Designing a minibinder against Paracoccus SoxS

A tyrosine lying between two cysteines, at the start of a helix, is the landmark of this site on the Paracoccus protein SoxS. Around it are several loops, a strand and a second helix. The structures and binding effects described here were all computed, so they are plausible estimates and not measurements.

Target sequence: MFRPALLAAALLAFPAAAEAPVDEGIRLLMLDRAGCIYCAQWKREILPAYARNPDGKAAPLAIVDIDGPFPDGLALDRMPVLTPTFVLLRDGIELGRIEGYAGRDFFWPMIGRLLDQGGVAVPGG

Starting binder, 74 residues: PDFDRIRELIEDNPVAGFQAVHQYAQYYGRSLSDEDKEELRDLFETLLEDYGEELEEFRINLDDLRDEFEDFLQ

In silico complex, binder last:
């Protein structure tokens, strides 16, 4: 009487597509508010292609309501006073910010300067 | 109050300063005291007088936006 080999069922736990915590690594925090005209414009003009842009890949986006509560572990230099405000974070610590949205022609150059000033490497950049 | 921060912003980044003034009027203008409404008017005039040409480079013409701004303060 031969016992068949037990195939150990490897529990293939597919990693959930968990969003990276806002306080870990390089992130771009976008401060938003309902009814914000400039936020809506940015969402129409930039957001659809954000993750495909090399600078956007270097600083994955996190959208947070300016009225809070903010995610834990953030060290912002100042309370934001307008939306949109974009805060470059390293491990939750502010490296710099861009306040407002001046339009499609200005956004990516300003992000590029922010990343450079923050010492953030951009793959393929 | 946020007005001191908005004045600093106007000097550092007039586009952001304008957007802060515009949004504050839009969200809160109807509920502001008369004193705070005058503060926002003073900031709008500062933007026009001192930064109007710079703002036009970003396609922001404050003379064209004056009536809308005043409507928010009603």
């Amino acid at each position: 009487m031969f016992r068949p080999a037990l195939l150990a069922a490897a529990l293939l736990a597919f990693p959930a597509a968990a969003e990276a915590p806002v306080d870990e690594g390089i992130r771009l925090l976008m401060l938003d508010r309902a009814g914000c005209i400039y936020c809506a414009q940015w969402k129409r003009e930039i957001l659809p292609a954000y993750a495909r842009n090399p600078d956007g890949k270097a600083a994955p986006l996190a959208i947070v309501d300016i009225d809070g509560p903010f995610p834990d572990g953030l060290a912002l230099d100042r309370m934001p006073v307008l939306t949109p405000t974009f805060v470059l974070l390293r491990d939750g610590i502010e490296l710099g910010r861009i306040e407002g949205y001046a339009g499609r022609d200005f956004f990516w150059p300003m992000i590029g300067r922010l990343l450079d000033q923050g010492g953030v490497a951009v793959p393929g950049g | 109050p946020d007005f001191d921060r908005i004045r600093e912003l106007i000097e550092d980044n007039p586009v952001a300063g304008f957007q802060a003034v515009h949004q504050y009027a839009q969200y809160y203008g109807r509920s502001l005291s008369d004193e705070d409404k005058e503060e926002l008017r003073d900031l709008f005039e500062t933007l026009l007088e001192d930064y109007g040409e710079e703002l036009e480079e970003f396609r922001i013409n404050l003379d064209d936006l004056r009536d809308e701004f005043e409507d928010f303060l009603q």

The binder began with its helix 2 across the site, where Q19, H22 and Q23 met that tyrosine, target Y38. Each new design was made from the best design so far and compared with it.

Design 1. E57D left predicted binding about the same. The swap shortened an acidic side chain in binder helix 3 while keeping its charge, and neither version made steady contact with the target. The starting binder stayed the best design so far.

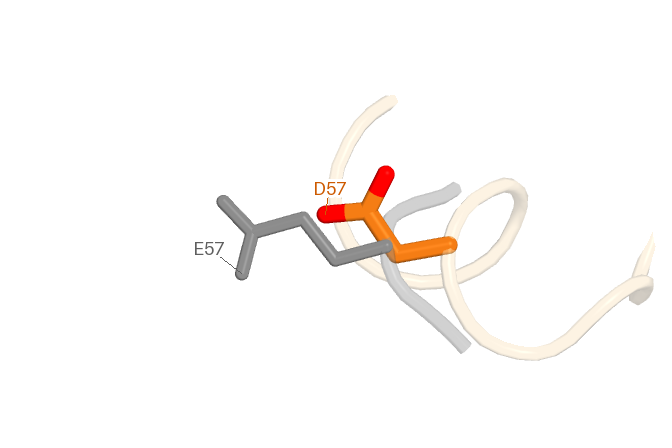
Binder swap E57D, with the old side chain gray and the new one orange; target residues, blue in these close-ups, are too distant to appear here. Only one of the repeated predictions is pictured each time, with dashes for its possible hydrogen bonds; a bond that most other predictions lack is treated as absent in the text.

Design 2. L43M was predicted to strengthen binding greatly, and it was carried forward. Neither leucine nor methionine at this helix 3 position touched the target steadily, so contacts did not explain the gain. The more flexible methionine may have fitted better within the binder.

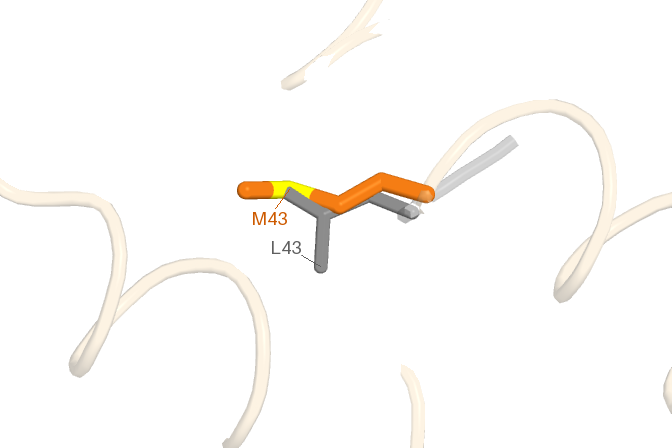
Binder swap L43M, with no target residue close enough to draw.

Design 3. Y24R gave a poorer predicted binder and was dropped. Although this position lay in helix 2, neither residue had a lasting target contact. Trading an aromatic ring for a charged chain may have disturbed the packing that supported the helix.

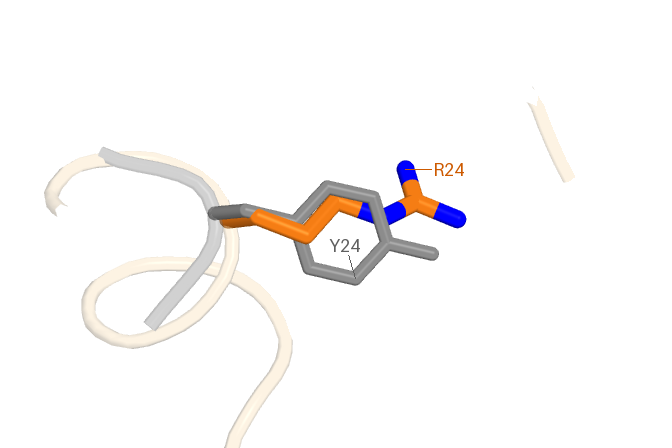
Binder swap Y24R, with no target residue in range.

Design 4. N13V/A20R was predicted to diminish binding sharply and was discarded. Binder N13, in a loop, had grazed target E99, while A20 in helix 2 had rested against target L82. After the swaps, the binder could not be placed reliably. A long, charged arginine plausibly did not fit where a methyl group had met leucine, but neither swap was tested alone.

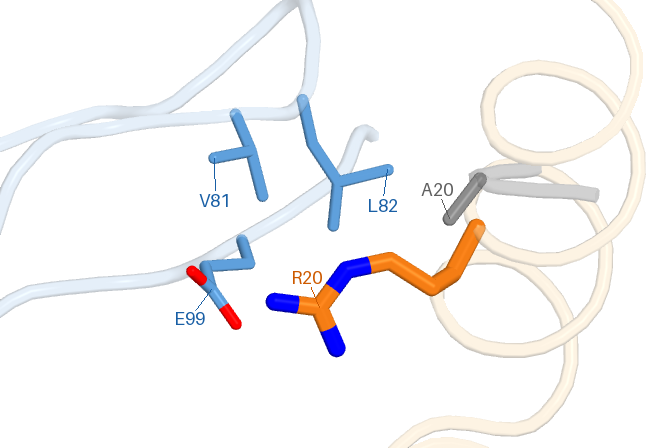
Binder swap A20R beside target V81, L82 and E99.

Design 5. With D71S, the binder was predicted to bind far worse, so aspartate stayed. The swap removed a negative charge from helix 4. Neither side chain held a steady target contact, leaving the loss without an evident cause at the interface.

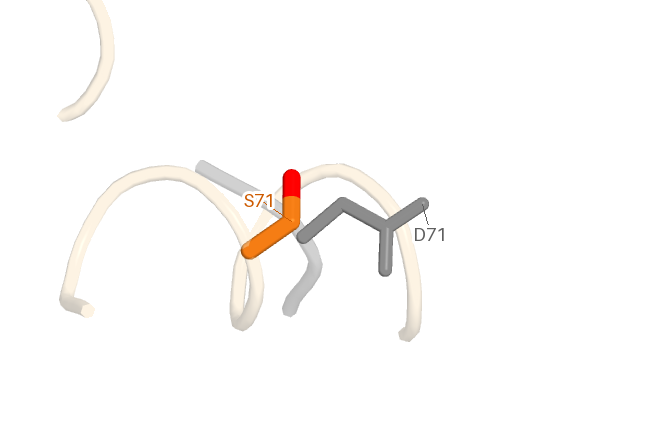
Binder swap D71S, with no target residue near enough to show.

Design 6. E57I/E68K was a much poorer predicted binder and was set aside. Binder E57 had brushed target F106, and E68 in helix 4 had brushed target I37; neither replacement kept that contact. Binder H22 also lost its hydrogen bond to target Y38, and Q23 stopped packing against that ring. The pair may have shifted helix 2 indirectly, though their separate effects were unknown.

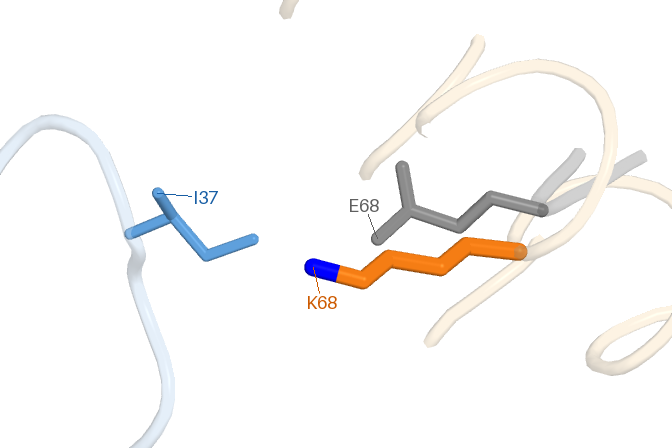
Binder swap E68K near target I37.

Design 7. D12N/E56A/L65N was predicted to boost binding and became the best design so far. These positions, in helices 1, 3 and 4, had no steady target contacts before or after. Elsewhere, binder H22 gained packing against target Y38 as Q23 lost it. That suggested a small adjustment of helix 2, which could not be credited to any one swap.

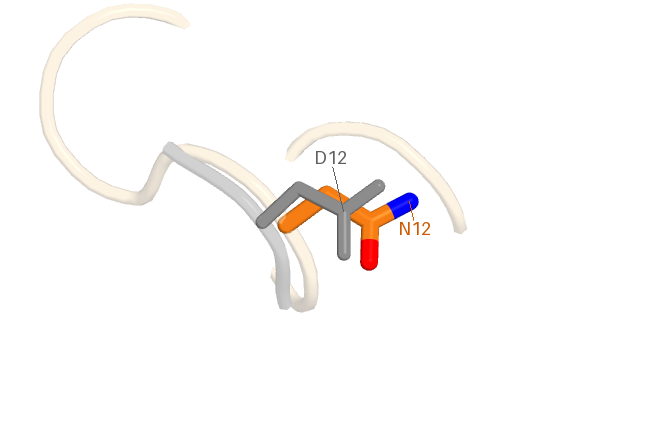
Binder swap D12N, with no target residue within reach.

Design 8. I6R/V15I/Q19F was predicted to weaken binding greatly and was not kept. Binder position 6 only grazed target V81 with either side chain. V15 had packed against target A102, whereas isoleucine merely brushed target E99. Binder Q19 had lain against target Y38 and hydrogen-bonded to the backbone of Y101; phenylalanine touched target Y38, L82, G100 and Y101 but could not supply that bond.

Packing also appeared between binder F18, Q23 and R59 and target Y38, T83 and F106, respectively. However, the hydrogen bonds from binder H22 to target Y38 and binder Y28 to target R33 disappeared. Across these swaps, extra packing apparently failed to make up for lost polar contacts.

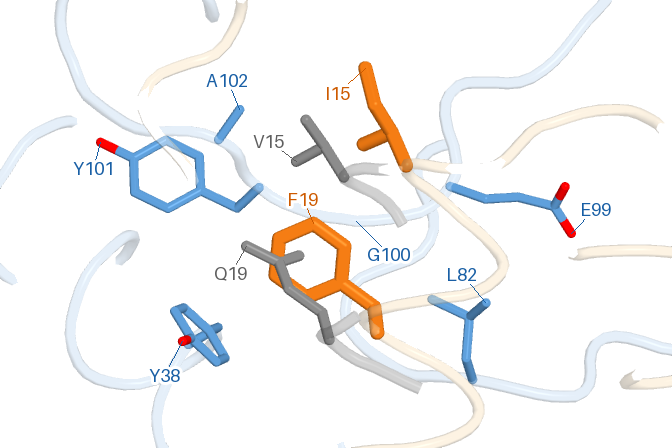
Binder swaps Q19F and V15I among target Y38, L82, E99, G100, Y101 and A102.

Design 9. R30K/L62P made a better predicted binder, and both swaps were carried forward. Neither position 30 in helix 2 nor position 62 in helix 4 touched the target steadily in either design. Lysine preserved the positive charge, and proline may have steadied the beginning of helix 4, but the contacts offered no explanation.

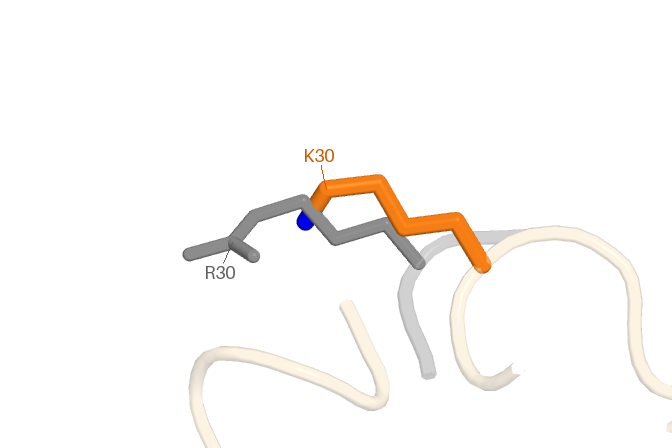
Binder swap R30K, with no target residue close enough to draw.

Design 10. A16I/Q23E/Y27M was predicted to bind far worse and was dropped. No dependable placement emerged after these changes to helix 2. Binder A16 had packed against target E99. Q23 had touched target L82 and hydrogen-bonded to T83, including its backbone, while binder Y27 had lain against target R33 and bonded to the backbone of A34 and C36. Isoleucine added bulk, glutamate replaced a hydrogen-bond donor with a charge, and methionine lacked tyrosine's hydroxyl. Any of these could have contributed.

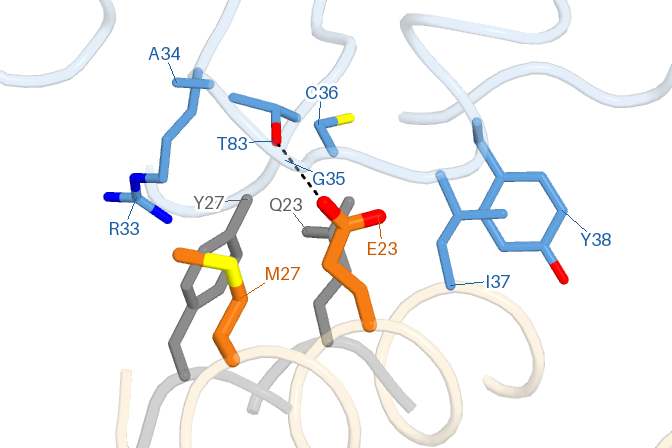
Binder swaps Q23E and Y27M beside target R33, A34, G35, C36, I37, Y38 and T83.

Design 11. I6T was predicted to diminish binding, so isoleucine remained. Its light touch on target V81 vanished with the smaller, polar threonine. Binder R5 gained a salt bridge to target E99 but lost its hydrogen bond to the backbone of M79. Binder L9 left target V81, and Q23 lost a hydrogen bond to target T83. A hydrophobic residue here may have helped position helix 1.

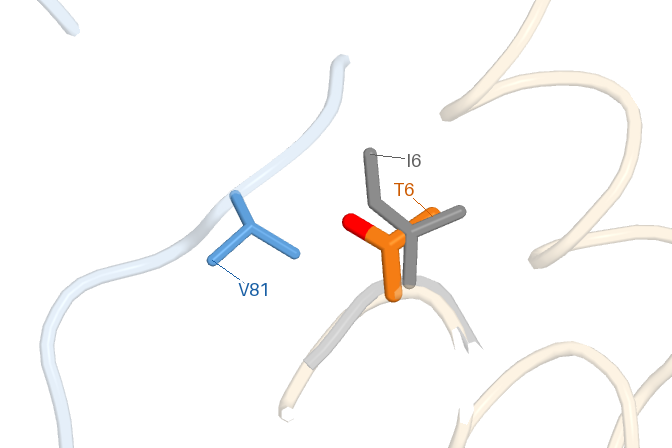
Binder swap I6T next to target V81.

Design 12. H22F/Q23W yielded a far poorer predicted binder, with no trustworthy position on the target, and was discarded. Phenylalanine could not reproduce the hydrogen bond from binder H22 to target Y38. Tryptophan put a bulky ring where binder Q23 had fitted against target L82 and bonded to T83. Lost bonds and crowding were both plausible causes, and the swaps could not be judged separately.

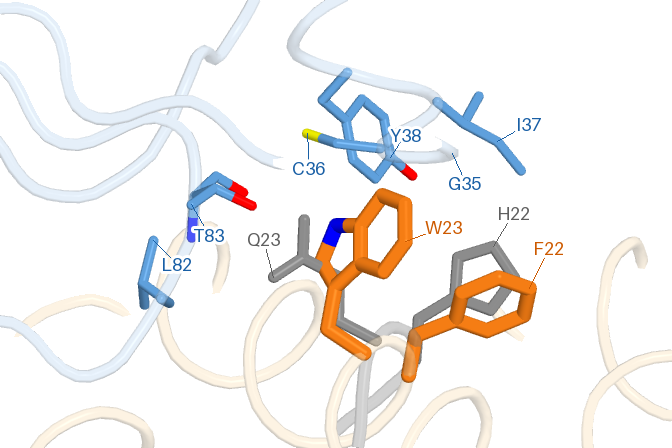
Binder swaps Q23W and H22F near target G35, C36, I37, Y38, L82 and T83.

Design 13. F58V was predicted to weaken binding markedly and was not kept. The phenylalanine in binder helix 3 had reached both target A102 and F106, but valine reached only F106. Binder R59 lost its salt bridge to target D105, while R5 and L9 lost their respective contacts with target M79 and V81. The large ring probably filled this hydrophobic patch and helped seat the whole binder.

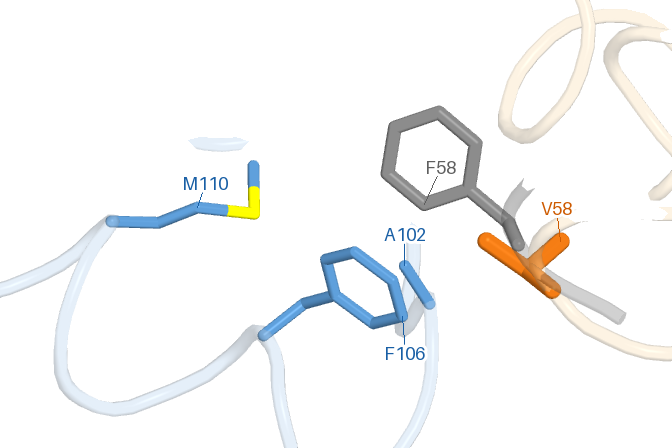
Binder swap F58V facing target A102, F106 and M110.

Design 14. R5V made no appreciable difference to predicted binding, and the best design so far stood. Arginine in binder helix 1 had packed against target V81 and bonded to the backbone of M79, but it also lay near the positive charge of target R78. Valine kept only the V81 contact, and binder L9 lost its own packing there. Relief from repulsion may have offset these losses.

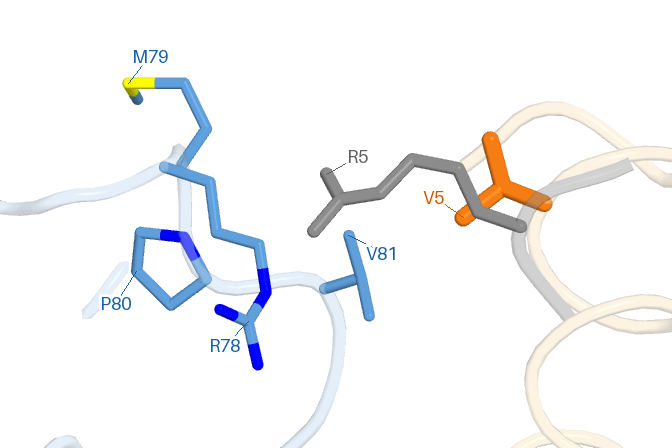
Binder swap R5V alongside target R78, M79, P80 and V81.

Design 15. R5A/V15G was predicted to bind much worse and was set aside. The binder's placement became uncertain once the side chains meeting target M79, V81 and A102 were trimmed. Glycine tends to destabilize helices, and arginine had proved replaceable, so V15G was a reasonable suspect. However, alanine might also have been too small to pack against target V81 as valine had.

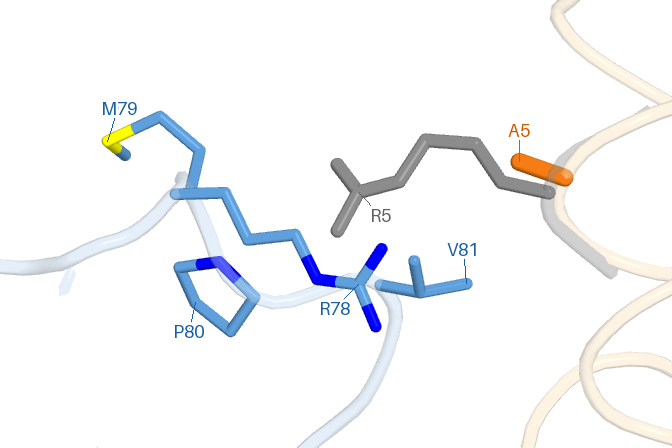
Binder swap R5A, laid onto the earlier design's pose, near target R78, M79, P80 and V81.

Design 16. Q23K alone gave a far poorer predicted binder and was dropped, with no reliable arrangement of the complex. Glutamine's neutral amide can both donate and accept hydrogen bonds, which probably suited target T83, next to hydrophobic L82. Lysine is charged and can only donate. This reading also fitted the losses with glutamate and tryptophan, although those came with other swaps.

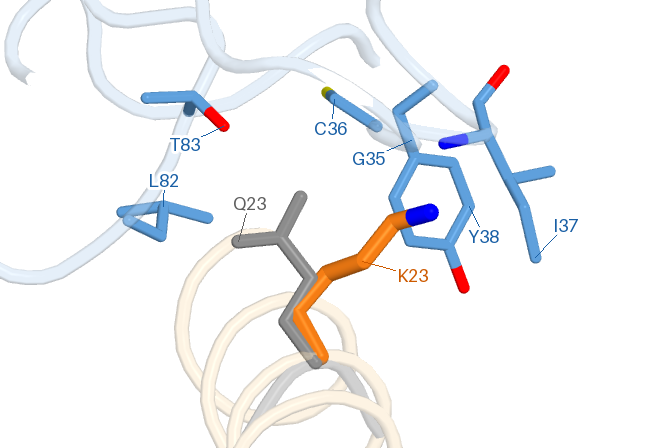
Binder swap Q23K, laid onto the earlier design's pose, near target G35, C36, I37, Y38, L82 and T83.

Design 9 was the best overall, carrying D12N/R30K/L43M/E56A/L62P/L65N. It was a far better predicted binder than the start, with a confidently modelled interface, although none of these swaps made steady contact with the target.

Final binder: PDFDRIRELIENNPVAGFQAVHQYAQYYGKSLSDEDKEELRDMFETLLEDYGEELAEFRINPDDNRDEFEDFLQ

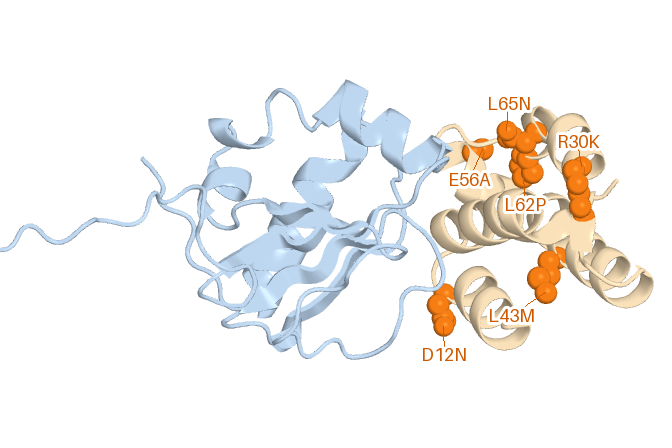
The final complex, with the target pale blue, the binder pale orange and side chains that differ from the start as orange spheres.

The predictions favored a helix 2 with well-placed hydrogen-bonding side chains: binder Q23 at target T83, H22 at target Y38, Q19 at the target Y101 backbone, and Q26, Y27 and Y28 along the target loop from R33 to C36. They also favored a large aromatic residue, binder F58, against target A102 and F106, and hydrophobic I6 near target V81. These were flanked by salt bridges from binder E8 to target R78 and binder R59 to target D105. Of these positions, only 6, 23 and 58 were tested by single swaps.

Compact side chains appeared to suit binder positions 15, 16 and 20, though that evidence came from combined swaps, while position 5 accepted arginine or valine. The predictions argued against charge or bulk at binder position 23, shrinking F58, and exchanging hydrogen bonds for extra packing. Away from the interface, they favored M43 and keeping Y24 and D71.